# Designing a minibinder for a DksA/TraR zinc finger protein

The target is a zinc finger DksA/TraR C4-type domain-containing protein from Propionibacteriaceae, possibly a single domain of it.

Target sequence: MNELSSAGPRTEPADVRLRSLRAEAETARAVARAKLSEIRSERAAAVTDDEHDPEGSTLTYEWSLAQAELVAAESSLDQLDAALARVAAGTYGVCVECGRRITQDRLDARPAADTCIDCARKHARRTR

Starting binder: SEEEEKKRKKEILIEILEKLVRILDKFAQKHKNLPPELEQDKDDTYNFTEDILAILKVSPDPDIDEATENAEDAVEAVEDLIEAVEELVAQ

This is the structural model for those sequences.
Amino acid sequence: MNELSSAGPRTEPADVRLRSLRAEAETARAVARAKLSEIRSERAAAVTDDEHDPEGSTLTYEWSLAQAELVAAESSLDQLDAALARVAAGTYGVCVECGRRITQDRLDARPAADTCIDCARKHARRTR
Amino acid sequence: SEEEEKKRKKEILIEILEKLVRILDKFAQKHKNLPPELEQDKDDTYNFTEDILAILKVSPDPDIDEATENAEDAVEAVEDLIEAVEELVAQ
Repeated sequence: MNELSSAGPRTEPADVRLRSLRAEAETARAVARAKLSEIRSERAAAVTDDEHDPEGSTLTYEWSLAQAELVAAESSLDQLDAALARVAAGTYGVCVECGRRITQDRLDARPAADTCIDCARKHARRTR
Repeated sequence: SEEEEKKRKKEILIEILEKLVRILDKFAQKHKNLPPELEQDKDDTYNFTEDILAILKVSPDPDIDEATENAEDAVEAVEDLIEAVEELVAQ
């Protein structure tokens, strides 16, 4: 039986899936860094002639978006690296707070999740 | 039919949760320098709301009753967060 018996969704090994997502996050980080580098270069070139150009305010907006993209990509990489460490330690899929298993539905939707939905709910419902 | 009713409830829940995400996005833009504790509350509320939404979109047969209860808790968490921040700002 060499066929992947119609395995339900999300049957690939967790480390393979996490590494694929990590590669995507690395690409997103590289793209965001390239955008920031390009904007910096355009700002330097514009200092002499284009300072009065409306494009200066456009570059500020693009800078803010690229910064947000970089932060999001770096956060994803941190979470995926932590998830890969849990796979290596044999604790992937076990809630780090309560020790119960994280449901497959949750891991399918959030492969880097380290808490079950109940613990996430408790955190969201804290009054501070 | 029951099948159509579950589909309709799922769509309504998704709409509610997507509205909550937009509220939280606007909230985050307005309040960029929150104290660490409130910043954590914002992140926890956002992540919980997104977690429910992601399960509804990915699962082929989600538990609608459980999702409804979680969505109600997400609404309350957003309301609590807004109130806490408004109290802080009013001081």

Every structure and binding outcome described here is a computed prediction, and none is a measurement.

1. The binder's Asp41, on helix 2, lies against target Arg128 and forms a salt bridge with it. What does D41A do? The variant ranks better and becomes the parent, the design on which further mutations are made. Ala41 has no lasting contact with the target, and binder Asp73 loses its salt bridge to target Arg121. These losses do not explain the gain, though an exposed salt bridge is often worth little because water solvates both charges well.

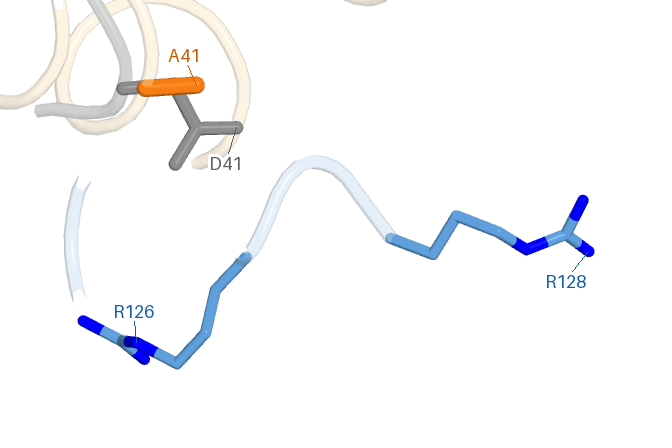
D41A near target Arg126 and Arg128, with the old side chain in gray, the new one in orange and target residues in blue. In every panel, a dashed line is a polar contact in that particular model; the text counts only contacts that most of the models share.

2. Also on helix 2, Phe48 rests against target Ile117, Ala120, Arg121 and Ala124, while Glu50 holds target Arg110 through a salt bridge and a backbone hydrogen bond. How do F48G and E50R fare together? Predicted affinity falls sharply, and no reliable bound arrangement emerges. Glycine removes a large nonpolar surface and arginine reverses a charge, so either could be responsible.

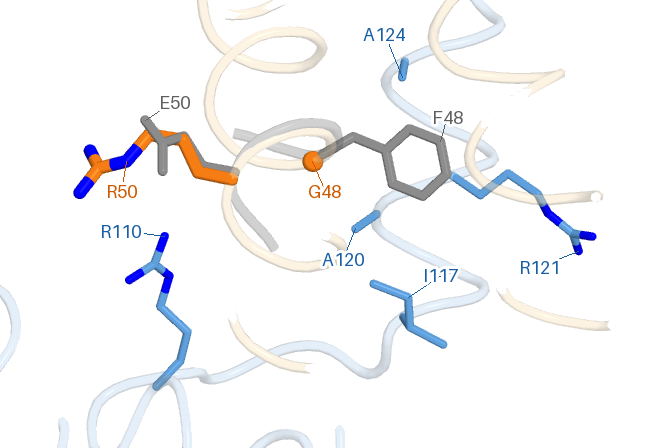
F48G and E50R laid onto the parent's pose, with target Arg110, Ile117, Ala120, Arg121 and Ala124.

3. Binder Asp51 lies against target Arg106 and pairs with the charges of both Arg106 and Arg110. What if D51G is combined with F48T, which replaces the ring resting on the target helix? This variant ranks far worse and cannot be placed on the target with confidence. Lost nonpolar contact, lost charge pairing and glycine's tendency to loosen helices may all contribute.

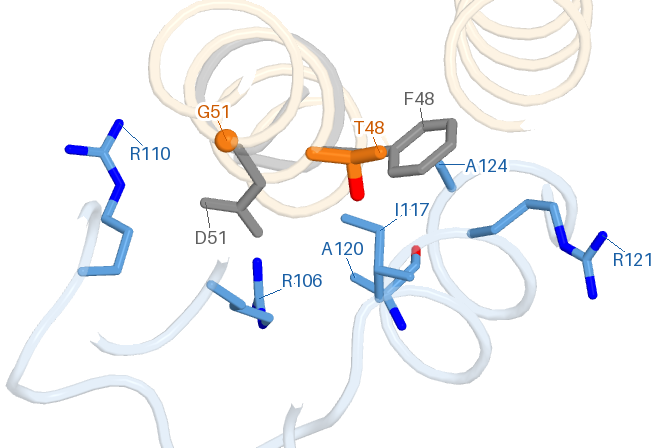
F48T and D51G laid onto the parent's pose, with target Arg106, Arg110, Ile117, Ala120, Arg121 and Ala124.

4. What does E50R do alone, at the glutamate that pairs with target Arg110? It is expected to hurt. Arg50 makes no steady contact, although target Arg121 gains a hydrogen bond from binder Asn70 and a salt bridge from binder Asp73. Losing the link to Arg110 is the likely cost. The drop is smaller than in variant 2, suggesting that F48G added damage there.

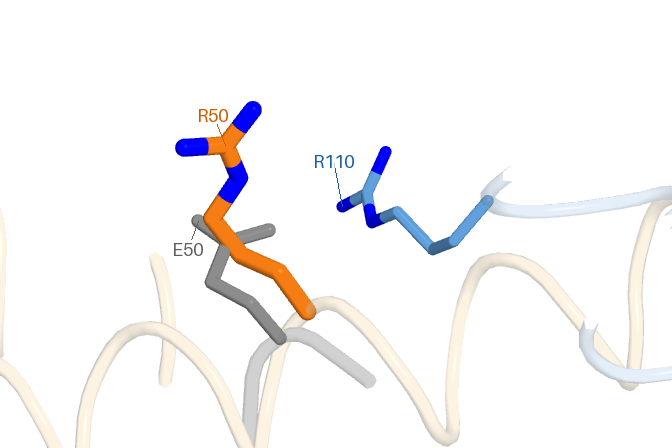
E50R with target Arg110.

5. Binder Glu15 sits on helix 1 and has no regular contact with the target. Does E15P matter? The ranking stays about level, and the mutation is not kept. Pro15 makes no contact either. Proline usually disrupts a helix, so an unchanged binding prediction should not be read as evidence of unchanged stability.

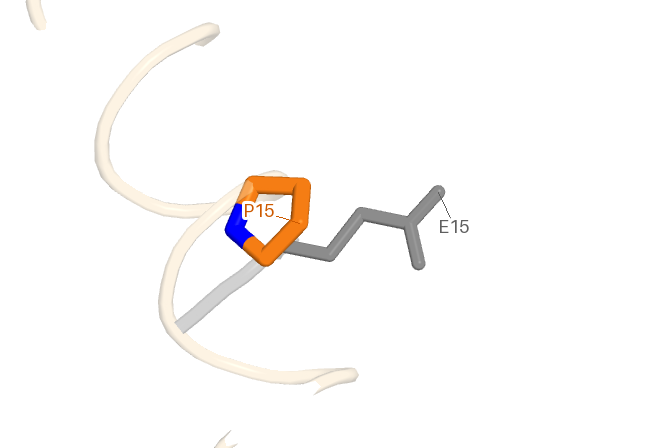
E15P, with no target residue near enough to be drawn.

6. Binder Phe27, on helix 1, has no steady target contact, and Thr45, on helix 2, only grazes target Ala124. What follows from F27L with T45V? Predicted affinity rises, and this variant becomes the parent. Leu27 stays out of the interface, while Val45 settles against Ala124. Exchanging threonine's hydroxyl for a methyl plausibly suits that nonpolar spot, but neither mutation is tested alone.

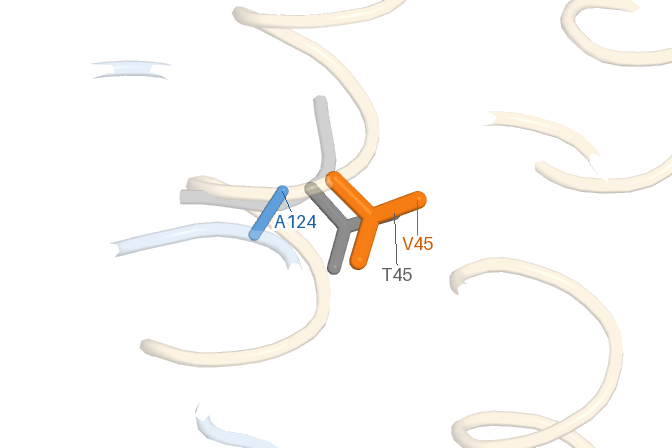
T45V with target Ala124.

7. How does F48Q alone affect the design, given that Phe48 covers the target patch of Ile117, Ala120, Arg121 and Ala124? The variant ranks far worse, with no dependable model of the complex. This isolates the importance of position 48. A flexible polar amide is probably a poor substitute for a flat ring against nonpolar side chains and the hydrocarbon stem of an arginine.

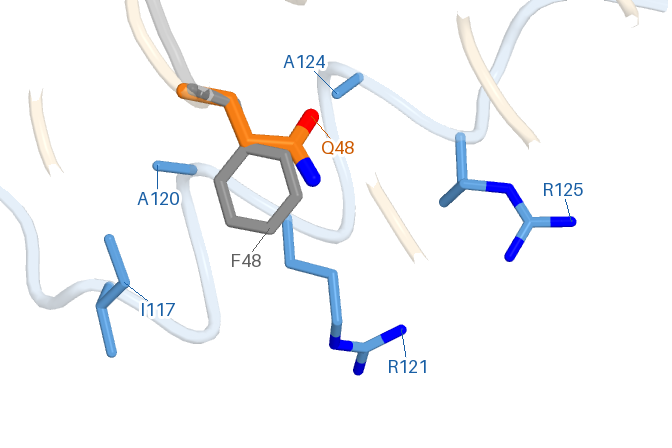
F48Q laid onto the parent's pose, with target Ile117, Ala120, Arg121, Ala124 and Arg125.

8. Ala54, on the binder's helix 2, lightly brushes target Ala109 and Arg110. What happens with A54E? Predicted affinity falls. Glu54 does lie against Arg110 and form a salt bridge, but other contacts shift. Binder Asp51 reaches target Ile117, binder Val58 leaves target Asp108, and target Asp105 gains both a backbone hydrogen bond from binder Asp63 and a like-charged neighbor in binder Glu66. Accommodating the long side chain may cost more than its salt bridge returns.

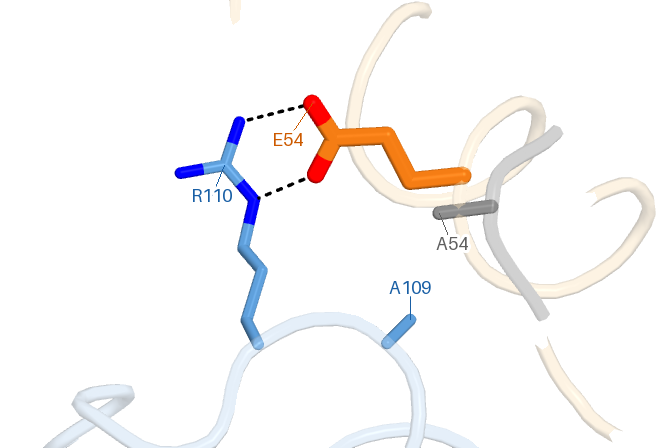
A54E with target Ala109 and Arg110.

9. And what of A54D, a shorter acid at the same site beside target Ala109 and Arg110? It ranks about the same as the parent, so Ala54 stays. Asp54 forms the salt bridge without pressing against Arg110, and binder Asp51 and Val58 shift as in variant 8. The shorter chain may fit more easily, but neither acid turns the added charge pair into a predicted gain.

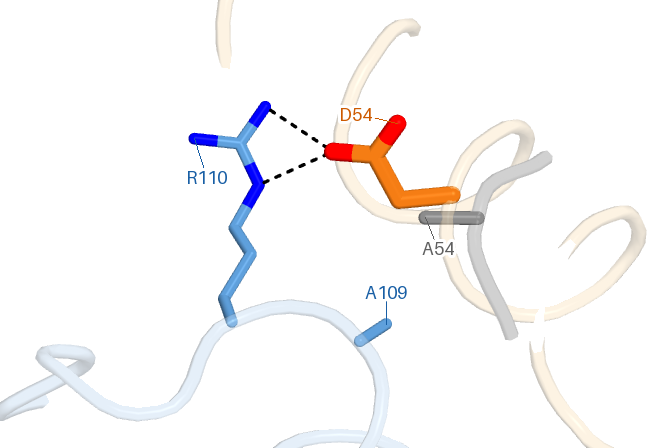
A54D with target Ala109 and Arg110.

10. On the binder's helix 3, Ala77 sits against target Ala124. What is the effect of A77K? It is expected to hurt. Lys77 touches target Ala124 and Arg126 and hydrogen-bonds to the backbone of Arg121 and Ala124, but comes near Arg121's positive charge. Binder Leu38, Asp44 and Glu76 gain contacts, while Val45 loses target Ala124, and Asp73 and Glu76 lose their salt bridges to target Arg125. Repulsion and displaced contacts probably outweigh the additions.

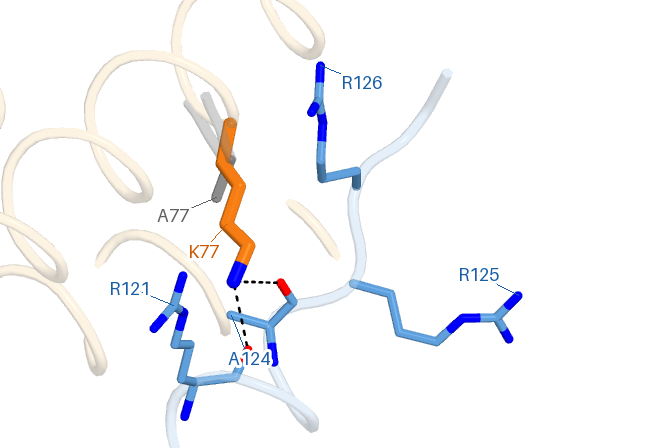
A77K with target Arg121, Ala124, Arg125 and Arg126.

11. In the current parent, Glu50 makes a backbone hydrogen bond to target Arg110, and Asn70 on helix 3 just reaches target Ile117 and Arg121. Where do E50Y and N70W leave the design? It ranks worse. Trp70 lies against Ile117, but Tyr50 has no steady contact and binder Asp73 comes away from Arg121. The lost link to Arg110 echoes variant 4, though the tryptophan may share the blame.

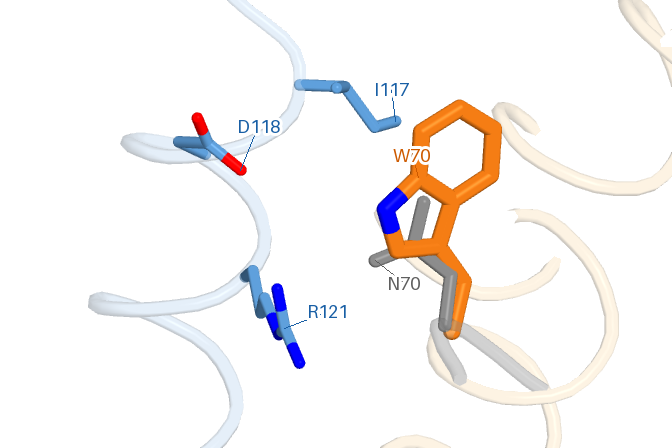
N70W with target Ile117, Asp118 and Arg121.

12. Suppose Phe48, on the target patch around Ala120, and Glu50, bonded to target Arg110, both become aliphatic. How does F48L with E50I rank? Far worse, and the prediction finds no convincing way to dock the binder. Leucine may be unable to match the ring's broad surface, but the accompanying change at position 50 prevents a firm conclusion.

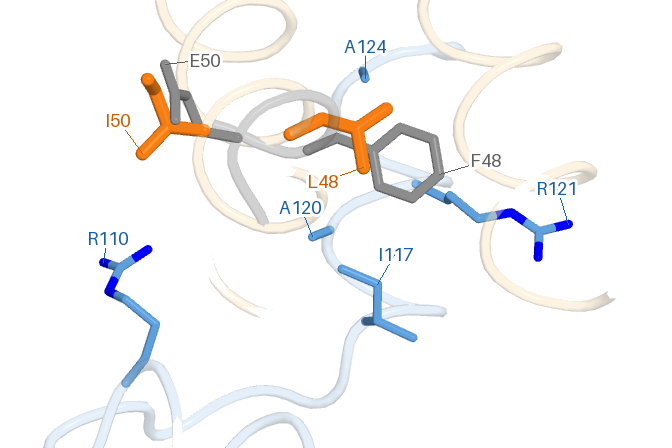
F48L and E50I with target Arg110, Ile117, Ala120, Arg121 and Ala124.

13. Binder Val45 touches target Ala124, and Val58, at the end of helix 2, touches target Asp108 and Ala109. What comes of V45I with V58K? Predicted affinity is essentially unchanged, and the parent stays. Ile45 keeps the Ala124 contact, while Lys58 keeps only Ala109 and forms no salt bridge. Binder Pro60 now meets Asp108, and binder Asp63 and Glu66 approach target Asp105. Both sites seem to tolerate a larger residue, unless opposing effects cancel.

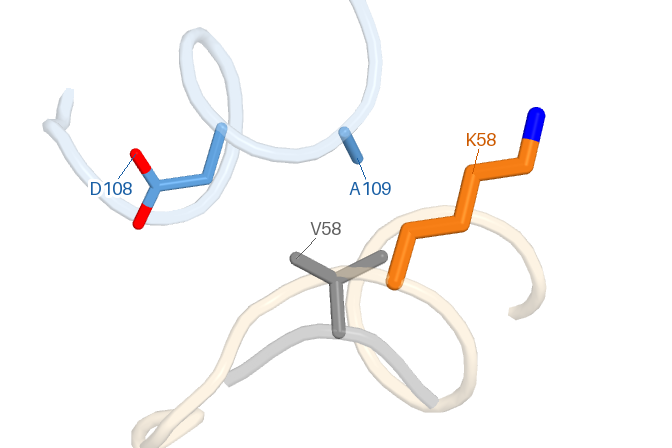
V58K with target Asp108 and Ala109.

14. What about V45A with E50Q, changing the valine against target Ala124 and the glutamate bonded to target Arg110? Predicted affinity falls steeply. Ala45 hardly reaches Ala124 and Gln50 has no lasting contact, although binder Asp73 and Glu76 now lie against target Arg125. Weakening two contacts on helix 2 at once is the likely cause, with the share of each unknown.

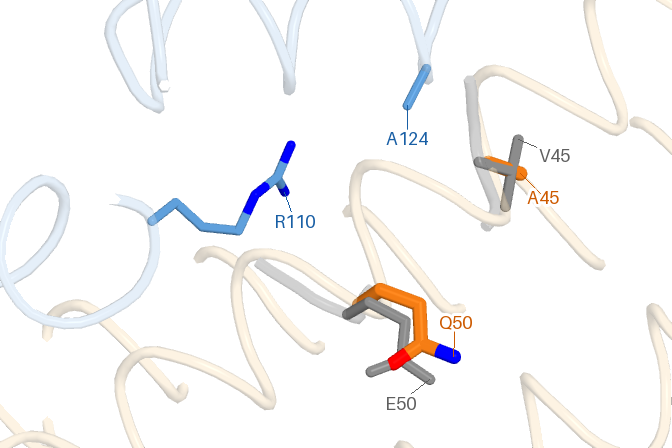
V45A and E50Q with target Arg110 and Ala124.

15. Binder Lys42, on helix 2, has no steady target contact, while Ser59, in the following loop, hydrogen-bonds to target Asp105. How do K42F and S59D perform? They are expected to hurt greatly, and no trustworthy complex is predicted. Asp59 would put a negative charge beside Asp105, making repulsion a reasonable guess, but an effect of Phe42 cannot be excluded.

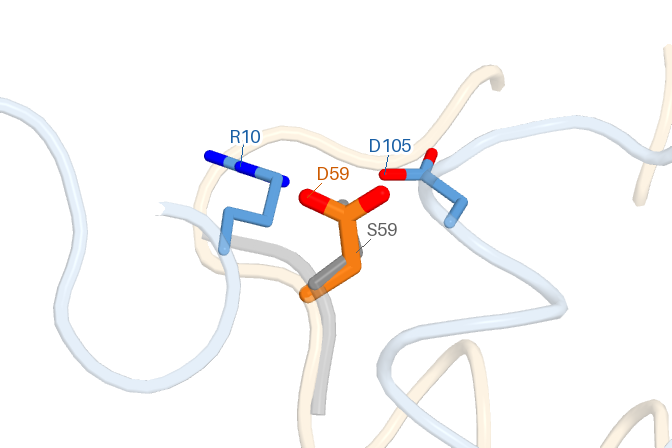
S59D laid onto the parent's pose, with target Arg10 and Asp105.

16. F48W enlarges the ring that lies on target Ile117, Ala120, Arg121 and Ala124, and E50R reverses the charge beside target Arg110. What is their joint effect? The variant ranks far worse, and its position on the target is uncertain. E50R alone did less harm in an earlier parent, which suggests that tryptophan fits this patch poorly despite being aromatic.

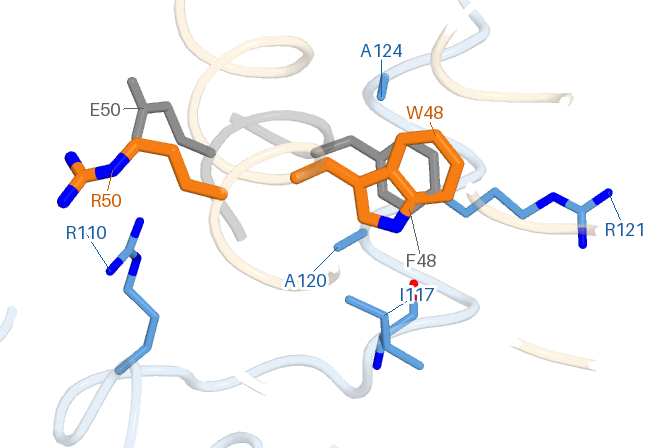
F48W and E50R with target Arg110, Ile117, Ala120, Arg121 and Ala124.

17. Binder Thr49, on helix 2, makes no regular target contact, and Ser59 hydrogen-bonds to target Asp105. What do T49V and S59A bring? Predicted affinity rises, and both are kept. Val49 remains outside the interface, while Ala59 rests against Asp105. Binder Pro60 takes over target Asp108 from Val58, and binder Asp63 makes a backbone hydrogen bond to Asp105, with binder Glu66's like charge nearby. Similar loop contacts came without a gain in variant 13, so they are an incomplete explanation. Ala59 may fit better, or Val49 may improve the binder's own packing.

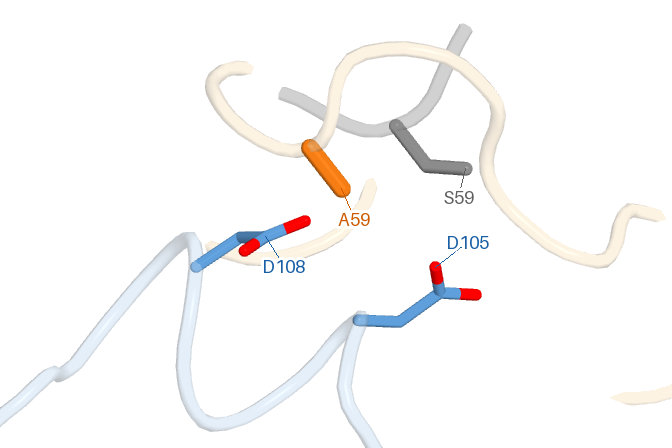
S59A with target Asp105 and Asp108.

The best design overall is variant 17, which carries F27L, D41A, T45V, T49V and S59A. It ranks far better than the starting binder, and its interface is predicted with confidence.

Final binder: SEEEEKKRKKEILIEILEKLVRILDKLAQKHKNLPPELEQAKDDVYNFVEDILAILKVAPDPDIDEATENAEDAVEAVEDLIEAVEELVAQ

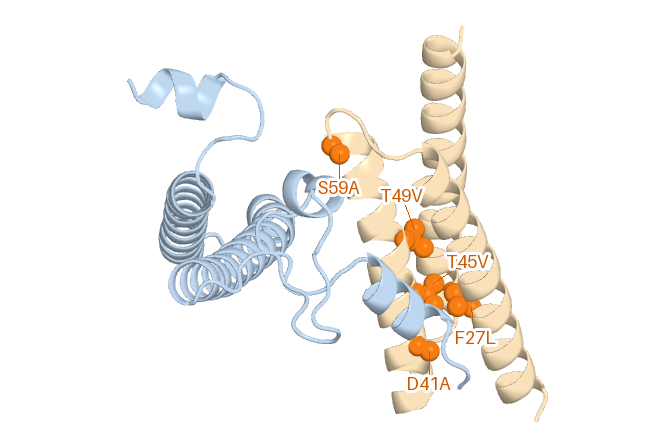
The final complex, with the target in pale blue, the binder in pale orange and the side chains that differ from the start as orange spheres.

Against this target, the predictions favor a nonpolar center flanked by acidic residues. The center is binder Phe48, lying on target Ile117, Ala120, Arg121 and Ala124. Every variant that replaces it ranks far worse, although only glutamine is tested alone. Beside it, the models favor valine or isoleucine at binder position 45 and alanine over lysine at 77, both facing target Ala124.

Around that center, the favored designs keep binder Glu50 and Asp51 near target Arg110 and Arg106, and binder Asp73 and Glu76 near target Arg125. Of these acids, only Glu50 is tested on its own. Binder Ile55, Val58, Ala59 and Pro60 cover the target stretch from Asp105 to Ala109, where a small, uncharged residue at position 59 appears suitable.

The predictions argue against replacing binder Phe48 or Glu50, against glutamate at 54 or lysine at 77, and more tentatively against an acid at 59. They also give no reason to add salt bridges for their own sake: new ones at position 54 bring no predicted benefit, while the design that gives one up at position 41 ranks better.